# Recognition of an anti-sigma-factor antagonist by a series of nanobody variants

The target was an anti-sigma-factor antagonist from Methanomicrobiaceae, or possibly one domain of it: MNIMEINRKKSEPAEIIMVKGRIDAQNSSILDENLKEAIKSGSGKIIINMNEVDYISSSGLRVMLSALKTVRLSGGDIKLSGLKPFVMDVFVVSGFNSIFDIHGSENEALSDFIK

The starting binder was a nanobody (VHH): AVQLQASGGGFVQPGGSLRLSCAASGFTVSTNDMGWFRQAPGKEREFVSAIIVLLGLTYYADSVKGRFTISRDNSKNTVYLQMNSLRAEDTATYYCARLNSGRYNYYKKPENYDVWGQGTQVTVSS

This is the structural model for those sequences.
Amino acid sequence: MNIMEINRKKSEPAEIIMVKGRIDAQNSSILDENLKEAIKSGSGKIIINMNEVDYISSSGLRVMLSALKTVRLSGGDIKLSGLKPFVMDVFVVSGFNSIFDIHGSENEALSDFIK
Amino acid sequence: AVQLQASGGGFVQPGGSLRLSCAASGFTVSTNDMGWFRQAPGKEREFVSAIIVLLGLTYYADSVKGRFTISRDNSKNTVYLQMNSLRAEDTATYYCARLNSGRYNYYKKPENYDVWGQGTQVTVSS
């Protein structure tokens, strides 16, 4: 049973965080650590690829909000790609769709950073 | 009806201070992003400051950073712009407005605001 997997890659000018599975209270700290490290490395341009994310809890949402606040304070941004319909619904209900740039694909998000 | 009422403008000497108020009706400032713009005669409306509620962040135009502070009082349903160390170039009509999206840099563009207050005049002269 896969709980959550995270992989990171660089695709200039952005750092891409690829998340797979379920983001819940038990594993949201791992996501938090990965986002903090990406911000600390001076990326300032982060894409979270959520193509394979099936679920996100309130604790996962709080981690993402905290990361967005931190990167925006430094003049950067976090963009999201590939939200499945259920996860998008969660974002809409929470108002997160109004503060995150959400794209259909990783390439669209990357292109938006280049412009 | 959704309305914004800006007030608190006036005449002030350089170096002086003013506090502008923007009272909202028909919606709550506690759950809505808000901004201030200004327009001098013959110039385009320019961004001054914004507050993004979900992020708890405030933004300022470079020309006003360190001198102006945006804040709000949810119990009075009012947004404020405290303006200190005023300069002649701050002379303008000041407008408050409701922002429709908190996405990156949307606060900078007047077309992203869906409700506008009447202006209040600020005149800074020696």

The target site combined helical residues (Leu68, Lys69, Arg72, Leu73 and Asn97 to Ile99) with loop residues Gly75, Gly95 and Phe100 and strand residue Asp77. The binder approached it through its CDR2 and CDR3 loops. Numbering ran sequentially along each chain, not by an antibody scheme. All structures and binding changes were computed, and none was checked by experiment. Each design was compared with the parent sequence, the best obtained up to that point.

## 1. Tyr104→His

Tyr104, in CDR3, lay against target Arg72, Gly75 and Asp77 and hydrogen-bonded to the Gly75 backbone. Were histidine substituted, the prediction ran, recognition would deteriorate sharply. No reliable pose emerged, and the parent sequence was kept. The shorter side chain may have been unable to span this surface.

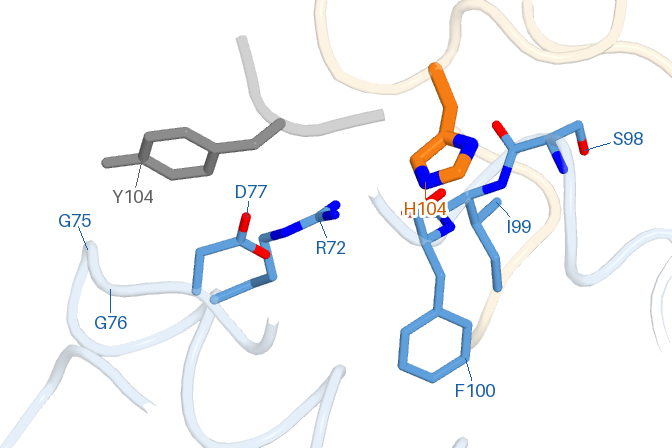
Tyr104→His overlaid on the parent pose near target Arg72, Gly75 and Asp77, with the old side chain gray, the new one orange and target residues blue. Each close-up shows one of several predicted models, with close polar atoms joined by dashes; the text counts only contacts that most of the models share.

## 2. Arg103→Phe

Arg103, in CDR3, hydrogen-bonded to the backbone of target Asn97 and Phe100, paired its main chain with that of Ser98, and rested on Ile99 and Phe100. Versus the parent sequence, the phenylalanine design was predicted to bind far worse. Its placement was uncertain, plausibly because a phenyl ring offered nothing polar to the target's backbone carbonyls.

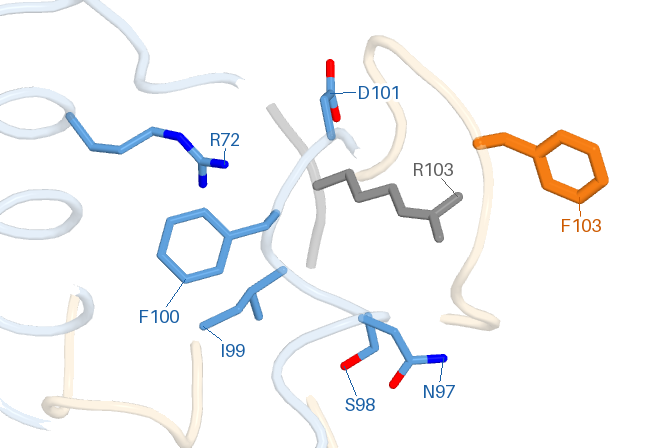
Arg103→Phe overlaid on the parent pose near target Asn97 to Asp101.

## 3. Leu55→Ala and Gly102→Pro

Leu55, in CDR2, contacted target Leu68, Lys69 and Ile99, while the backbone of Gly102, in CDR3, hydrogen-bonded to target Arg72 and Ser98. On computational assessment, the double mutant greatly underperformed the parent sequence, and its contacts could not be assigned. Alanine removed nonpolar surface and proline removed a backbone NH, so either could have been responsible.

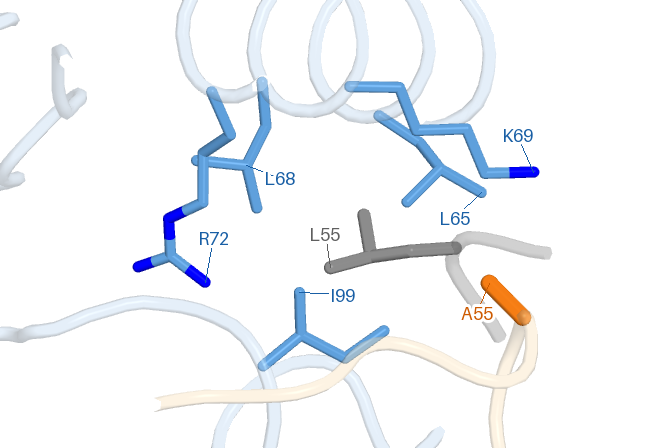
Leu55→Ala beside target Leu68, Lys69 and Ile99.

## 4. Lys108→Tyr

Lys108, in CDR3, made no lasting contact with the target. With tyrosine there, predicted binding came out much weaker than for the parent sequence. No dependable complex was obtained, and the contacts did not explain the loss.

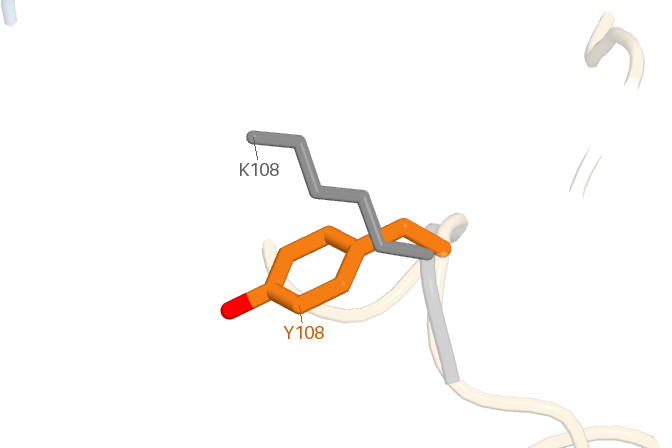
Lys108→Tyr overlaid on the parent pose, with no target residue near enough to draw.

## 5. Gly102→Arg

Binder Gly102 used its main chain to engage target Arg72 and the Ser98 backbone. Should arginine replace it, recognition was expected to deteriorate severely. The binding geometry was unresolved. So close an approach between backbones probably left no room for a side chain.

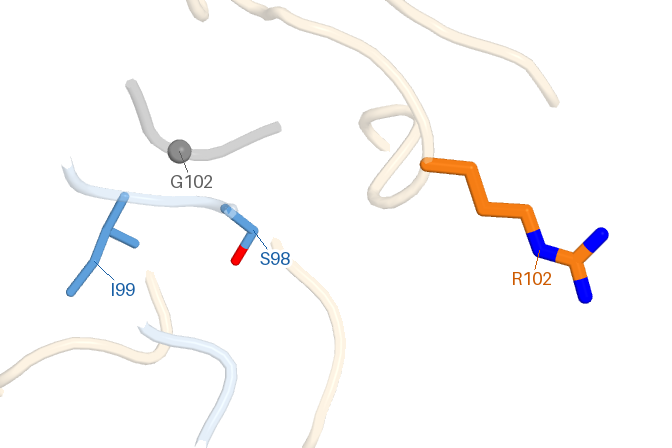
Gly102→Arg overlaid on the parent pose beside target Ser98 and Ile99.

## 6. Gly56→Asp

Gly56, between leucines in CDR2, only grazed target Lys69. Relative to the parent sequence, the aspartate design bound better in the model. Asp56 formed a salt bridge with Lys69, and binder Tyr104 gained contact with target Gly76. The carboxylate probably helped by complementing the charge of a lysine already flanked by binder Leu55 and Leu57. This design became the parent sequence.

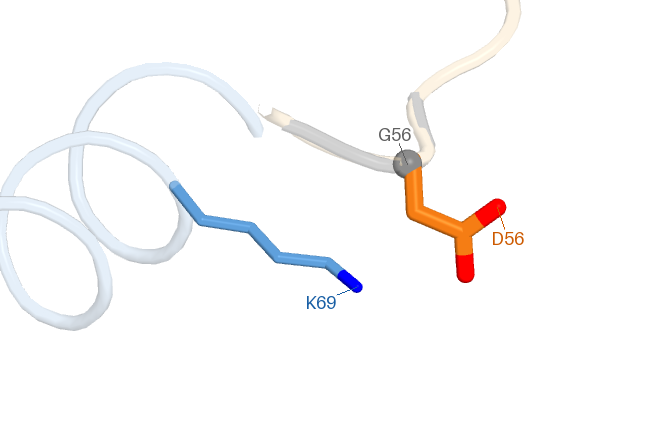
Gly56→Asp beside target Lys69.

## 7. Gly102→Lys

Lysine replaced binder Gly102, the backbone partner of target Arg72 and Ser98. When modelled, this binder fell far short of the parent sequence and had no trustworthy pose. Even a flexible side chain apparently could not be accommodated, and a positive charge near Arg72 may have added to the cost.

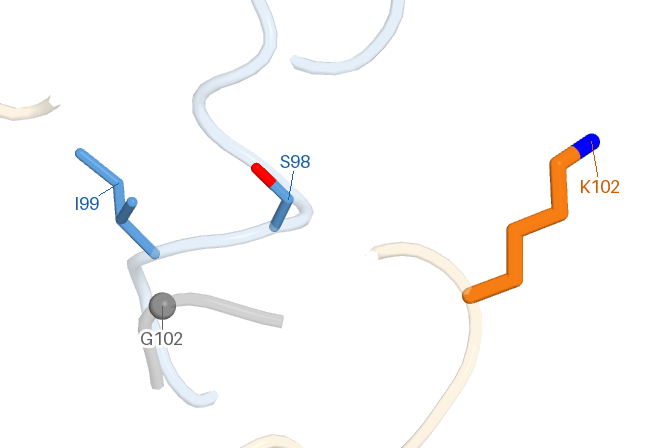
Gly102→Lys overlaid on the parent pose near target Ser98 and Ile99.

## 8. Gly102→Phe

The same glycine, hydrogen-bonded to target Arg72 and Ser98, was exchanged for an uncharged aromatic residue. With phenylalanine, computed binding was far weaker than for the parent sequence, and no clear pose resulted. Charge alone therefore could not explain the losses here. Crowding, or a need for glycine's backbone angles, seemed more likely.

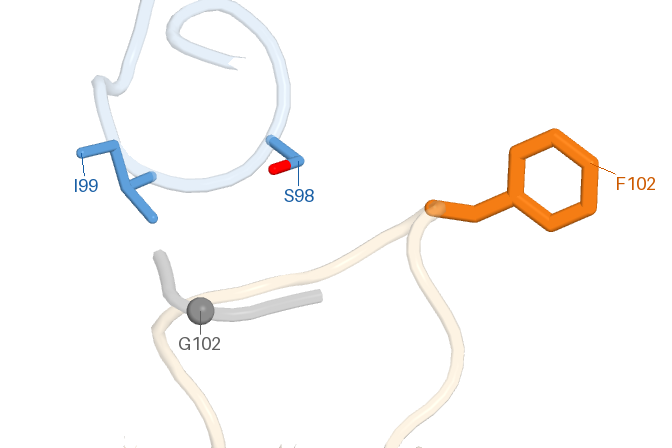
Gly102→Phe overlaid on the parent pose next to target Ser98 and Ile99.

## 9. Arg103→Lys and Asp114→Asn

Binder Arg103 engaged the target from Asn97 to Phe100, whereas Asp114, also in CDR3, had no persistent target contact. Were both mutations made, recognition was predicted to improve.

Lys103 kept the main-chain hydrogen bond with target Ser98 and lay along Ser98, Ile99 and Phe100, but lost arginine's hydrogen bonds to Asn97 and Phe100. Asn114 remained unengaged. The slimmer cation may have fitted better, although removing the acidic group at 114 could also have mattered. Both mutations were carried forward.

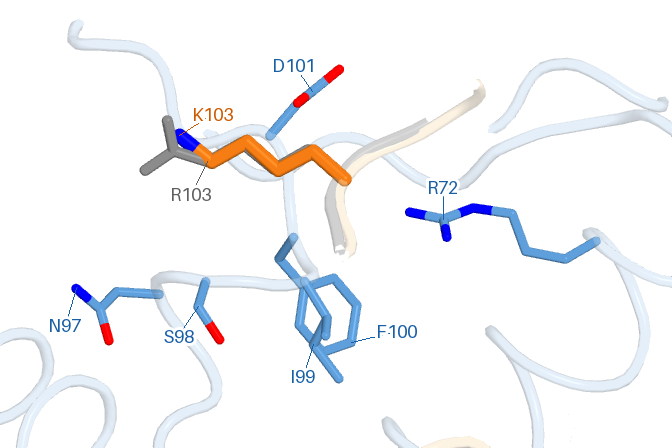
Arg103→Lys among target Asn97, Ser98, Ile99 and Phe100.

## 10. Tyr104→Lys

Binder Tyr104 covered target Arg72, Gly75, Gly76 and Asp77 and hydrogen-bonded to the Gly75 backbone. Against the parent sequence, the lysine design was computed to bind better.

Lys104 preserved that hydrogen bond and the packing against Arg72, Gly76 and Asp77, so the aromatic ring was dispensable. Lysine shared with tyrosine a long reach ending in a hydrogen-bond donor, which histidine could not match. Its charge may also have suited Asp77, although no salt bridge was seen. Lys104 entered the parent sequence.

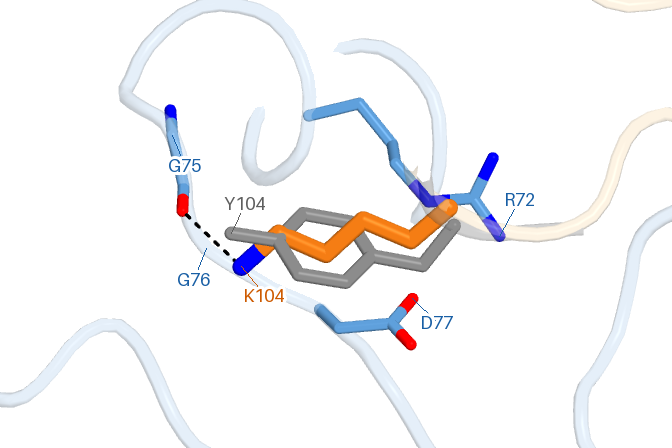
Tyr104→Lys beside target Arg72, Gly75, Gly76 and Asp77.

## 11. Ser101→Gly

Ser101, in CDR3, hydrogen-bonded to the backbone of target Ser98. Should glycine take its place, recognition was predicted to suffer greatly. The binder could not be placed reliably. Loss of the hydroxyl, perhaps together with a looser loop, was the likely cause.

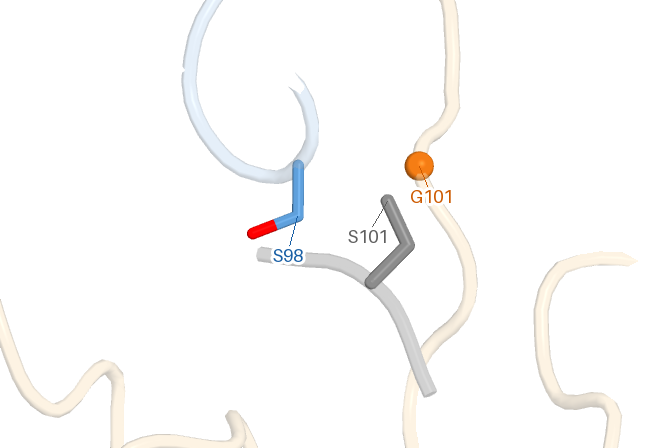
Ser101→Gly beside target Ser98.

## 12. Lys103→Ile

In the current parent sequence, Lys103 paired backbones with target Ser98 and contacted Ile99, Phe100 and Asp101. With isoleucine, modelled binding came out much weaker. The binder adopted a different pose, in which Ile103 touched target Met88 and made a backbone hydrogen bond to Asn97. A short, branched hydrocarbon apparently could not sustain the original arrangement.

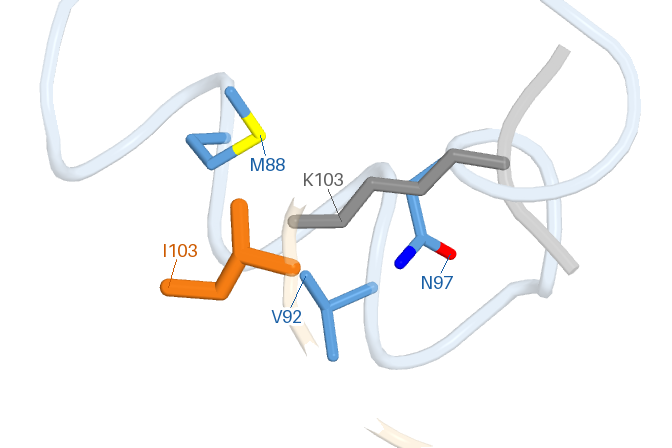
Lys103→Ile near target Met88, Val92 and Asn97, with the parent binder overlaid on the new pose.

## 13. Tyr59→Lys

Tyr59, in CDR2, made only glancing contact with target Arg72. Were it changed to lysine, recognition was expected to decline steeply. No credible pose was found. So marginal a contact hardly explained the loss, though repulsion from Arg72 or poorer support for the binder's loops was possible.

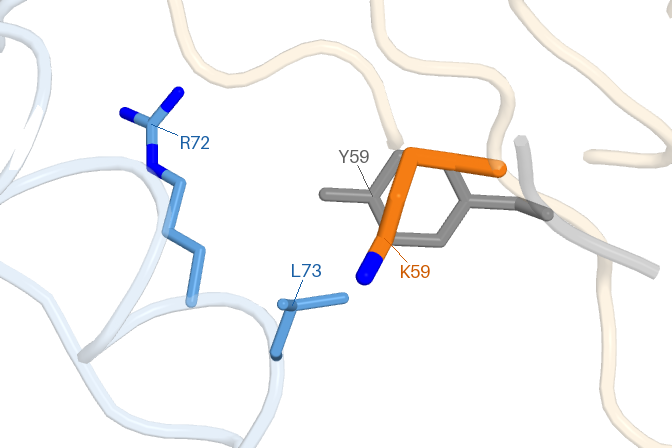
Tyr59→Lys near target Arg72 and Leu73.

## 14. Lys103→Tyr

Binder Lys103 ran along the target from Ser98 to Asp101. Compared with the parent sequence, the tyrosine design was predicted to bind much worse, and its contacts were undefined. As with phenylalanine, a rigid, neutral ring seemed a poor substitute for a flexible cation, even with a hydroxyl added.

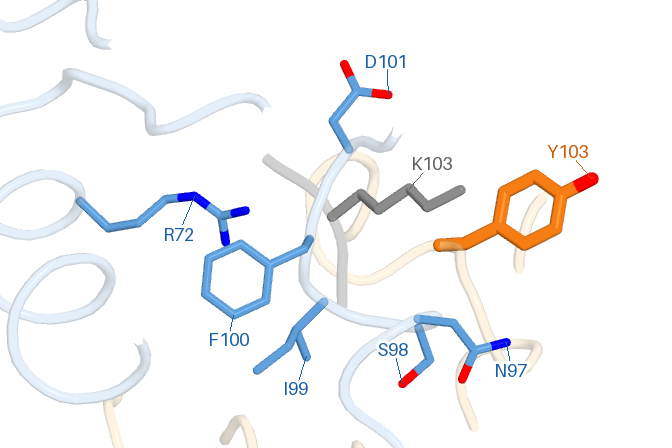
Lys103→Tyr overlaid on the parent pose near target Ser98 to Asp101.

## 15. Leu54→Trp and Lys103→Asn

Leu54, in CDR2, sat against target Gly95 and Ile99, and binder Lys103 against target Ile99, Phe100 and Asp101. Assessed together by computation, the mutations left the binder far behind the parent sequence, without a convincing pose. Tryptophan may have been too bulky, or neutral asparagine too short, but their effects could not be separated.

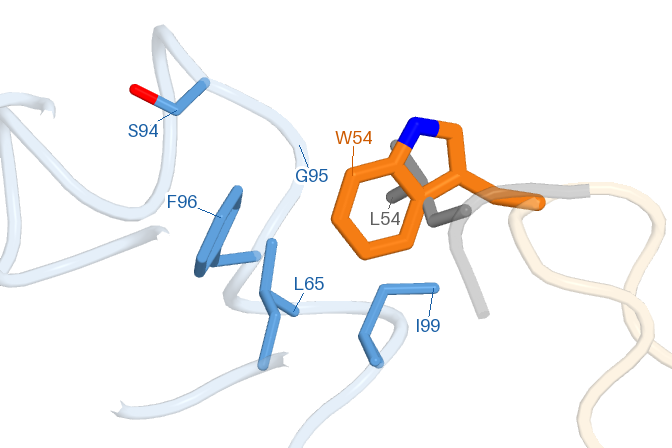
Leu54→Trp near target Gly95, Phe96 and Ile99.

## 16. Leu55→Glu

Binder Leu55 nestled among target Leu68, Lys69 and Ile99, and in this parent sequence its backbone also hydrogen-bonded to Lys69. With glutamate, predicted binding came out far weaker, and the pose was indeterminate. Burying a carboxylate against Leu68 and Ile99 presumably cost more than any attraction to Lys69 repaid.

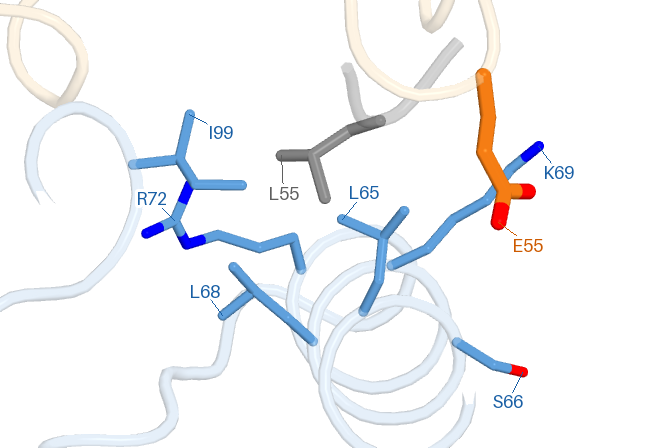
Leu55→Glu overlaid on the parent pose among target Leu68, Lys69 and Ile99.

## 17. Lys103→Arg and Lys104→Tyr

Binder Lys103 contacted target Ser98 to Asp101, while Lys104 met target Arg72 and Gly75 to Asp77. Should both revert to their starting residues, recognition was predicted to deteriorate, though less steeply than in the other losses.

Arg103 hydrogen-bonded to target Asn97 and Ser98 and touched Ile99, but lacked lysine's packing against Phe100 and Asp101. Tyr104 resumed its earlier contacts. Since Asn114 was present in both designs, the comparison favored the lysines as a pair, without isolating position 103. The parent sequence was retained.

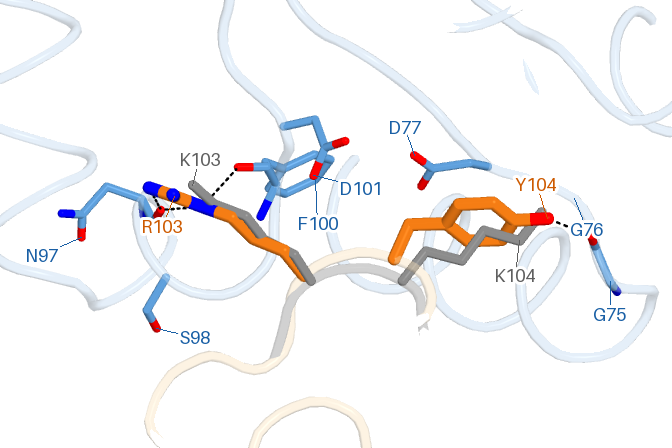
Lys103→Arg and Lys104→Tyr near target Gly75, Asp77, Asn97, Ser98 and Asp101.

## The preferred design and the demands of the site

Design 10 was the best overall, carrying Gly56→Asp, Arg103→Lys, Tyr104→Lys and Asp114→Asn: AVQLQASGGGFVQPGGSLRLSCAASGFTVSTNDMGWFRQAPGKEREFVSAIIVLLDLTYYADSVKGRFTISRDNSKNTVYLQMNSLRAEDTATYYCARLNSGKKNYYKKPENYNVWGQGTQVTVSS

It was predicted to bind far better than the starting nanobody, and its interface was modelled with confidence.

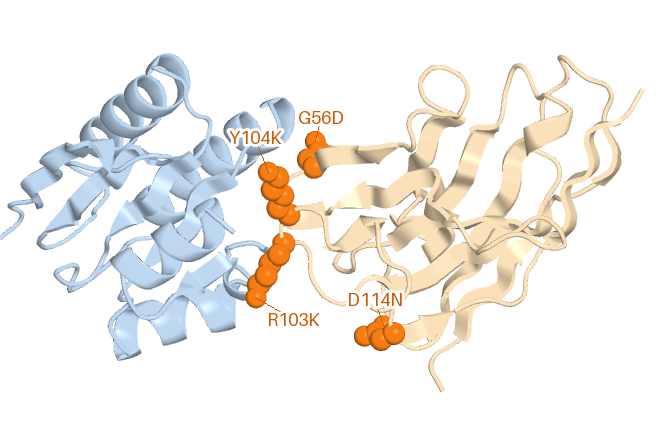
The whole final complex, with the target pale blue, the binder pale orange and side chains differing from the start as orange spheres.

In CDR2, the predictions favored a nonpolar patch with an acid beside it. Binder Leu54, Leu55 and Leu57 covered target Leu68, Lys69, Leu73, Gly95 and Ile99, while binder Asp56 paired with Lys69. Placement mattered, since an acid at position 55 was strongly disfavored. The case for Leu54 and Leu57 rested mainly on their contacts, as neither was mutated alone.

In CDR3, the predictions favored close recognition of the target backbone: a serine hydroxyl at 101, glycine at 102, a long, flexible cation at 103 and a long hydrogen-bond donor, preferably lysine, at 104. They argued against large side chains at 102, aromatic residues or isoleucine at 103, and histidine at 104. They also favored keeping binder Tyr59 and Lys108, where the mutations tried were costly despite little or no contact with the target.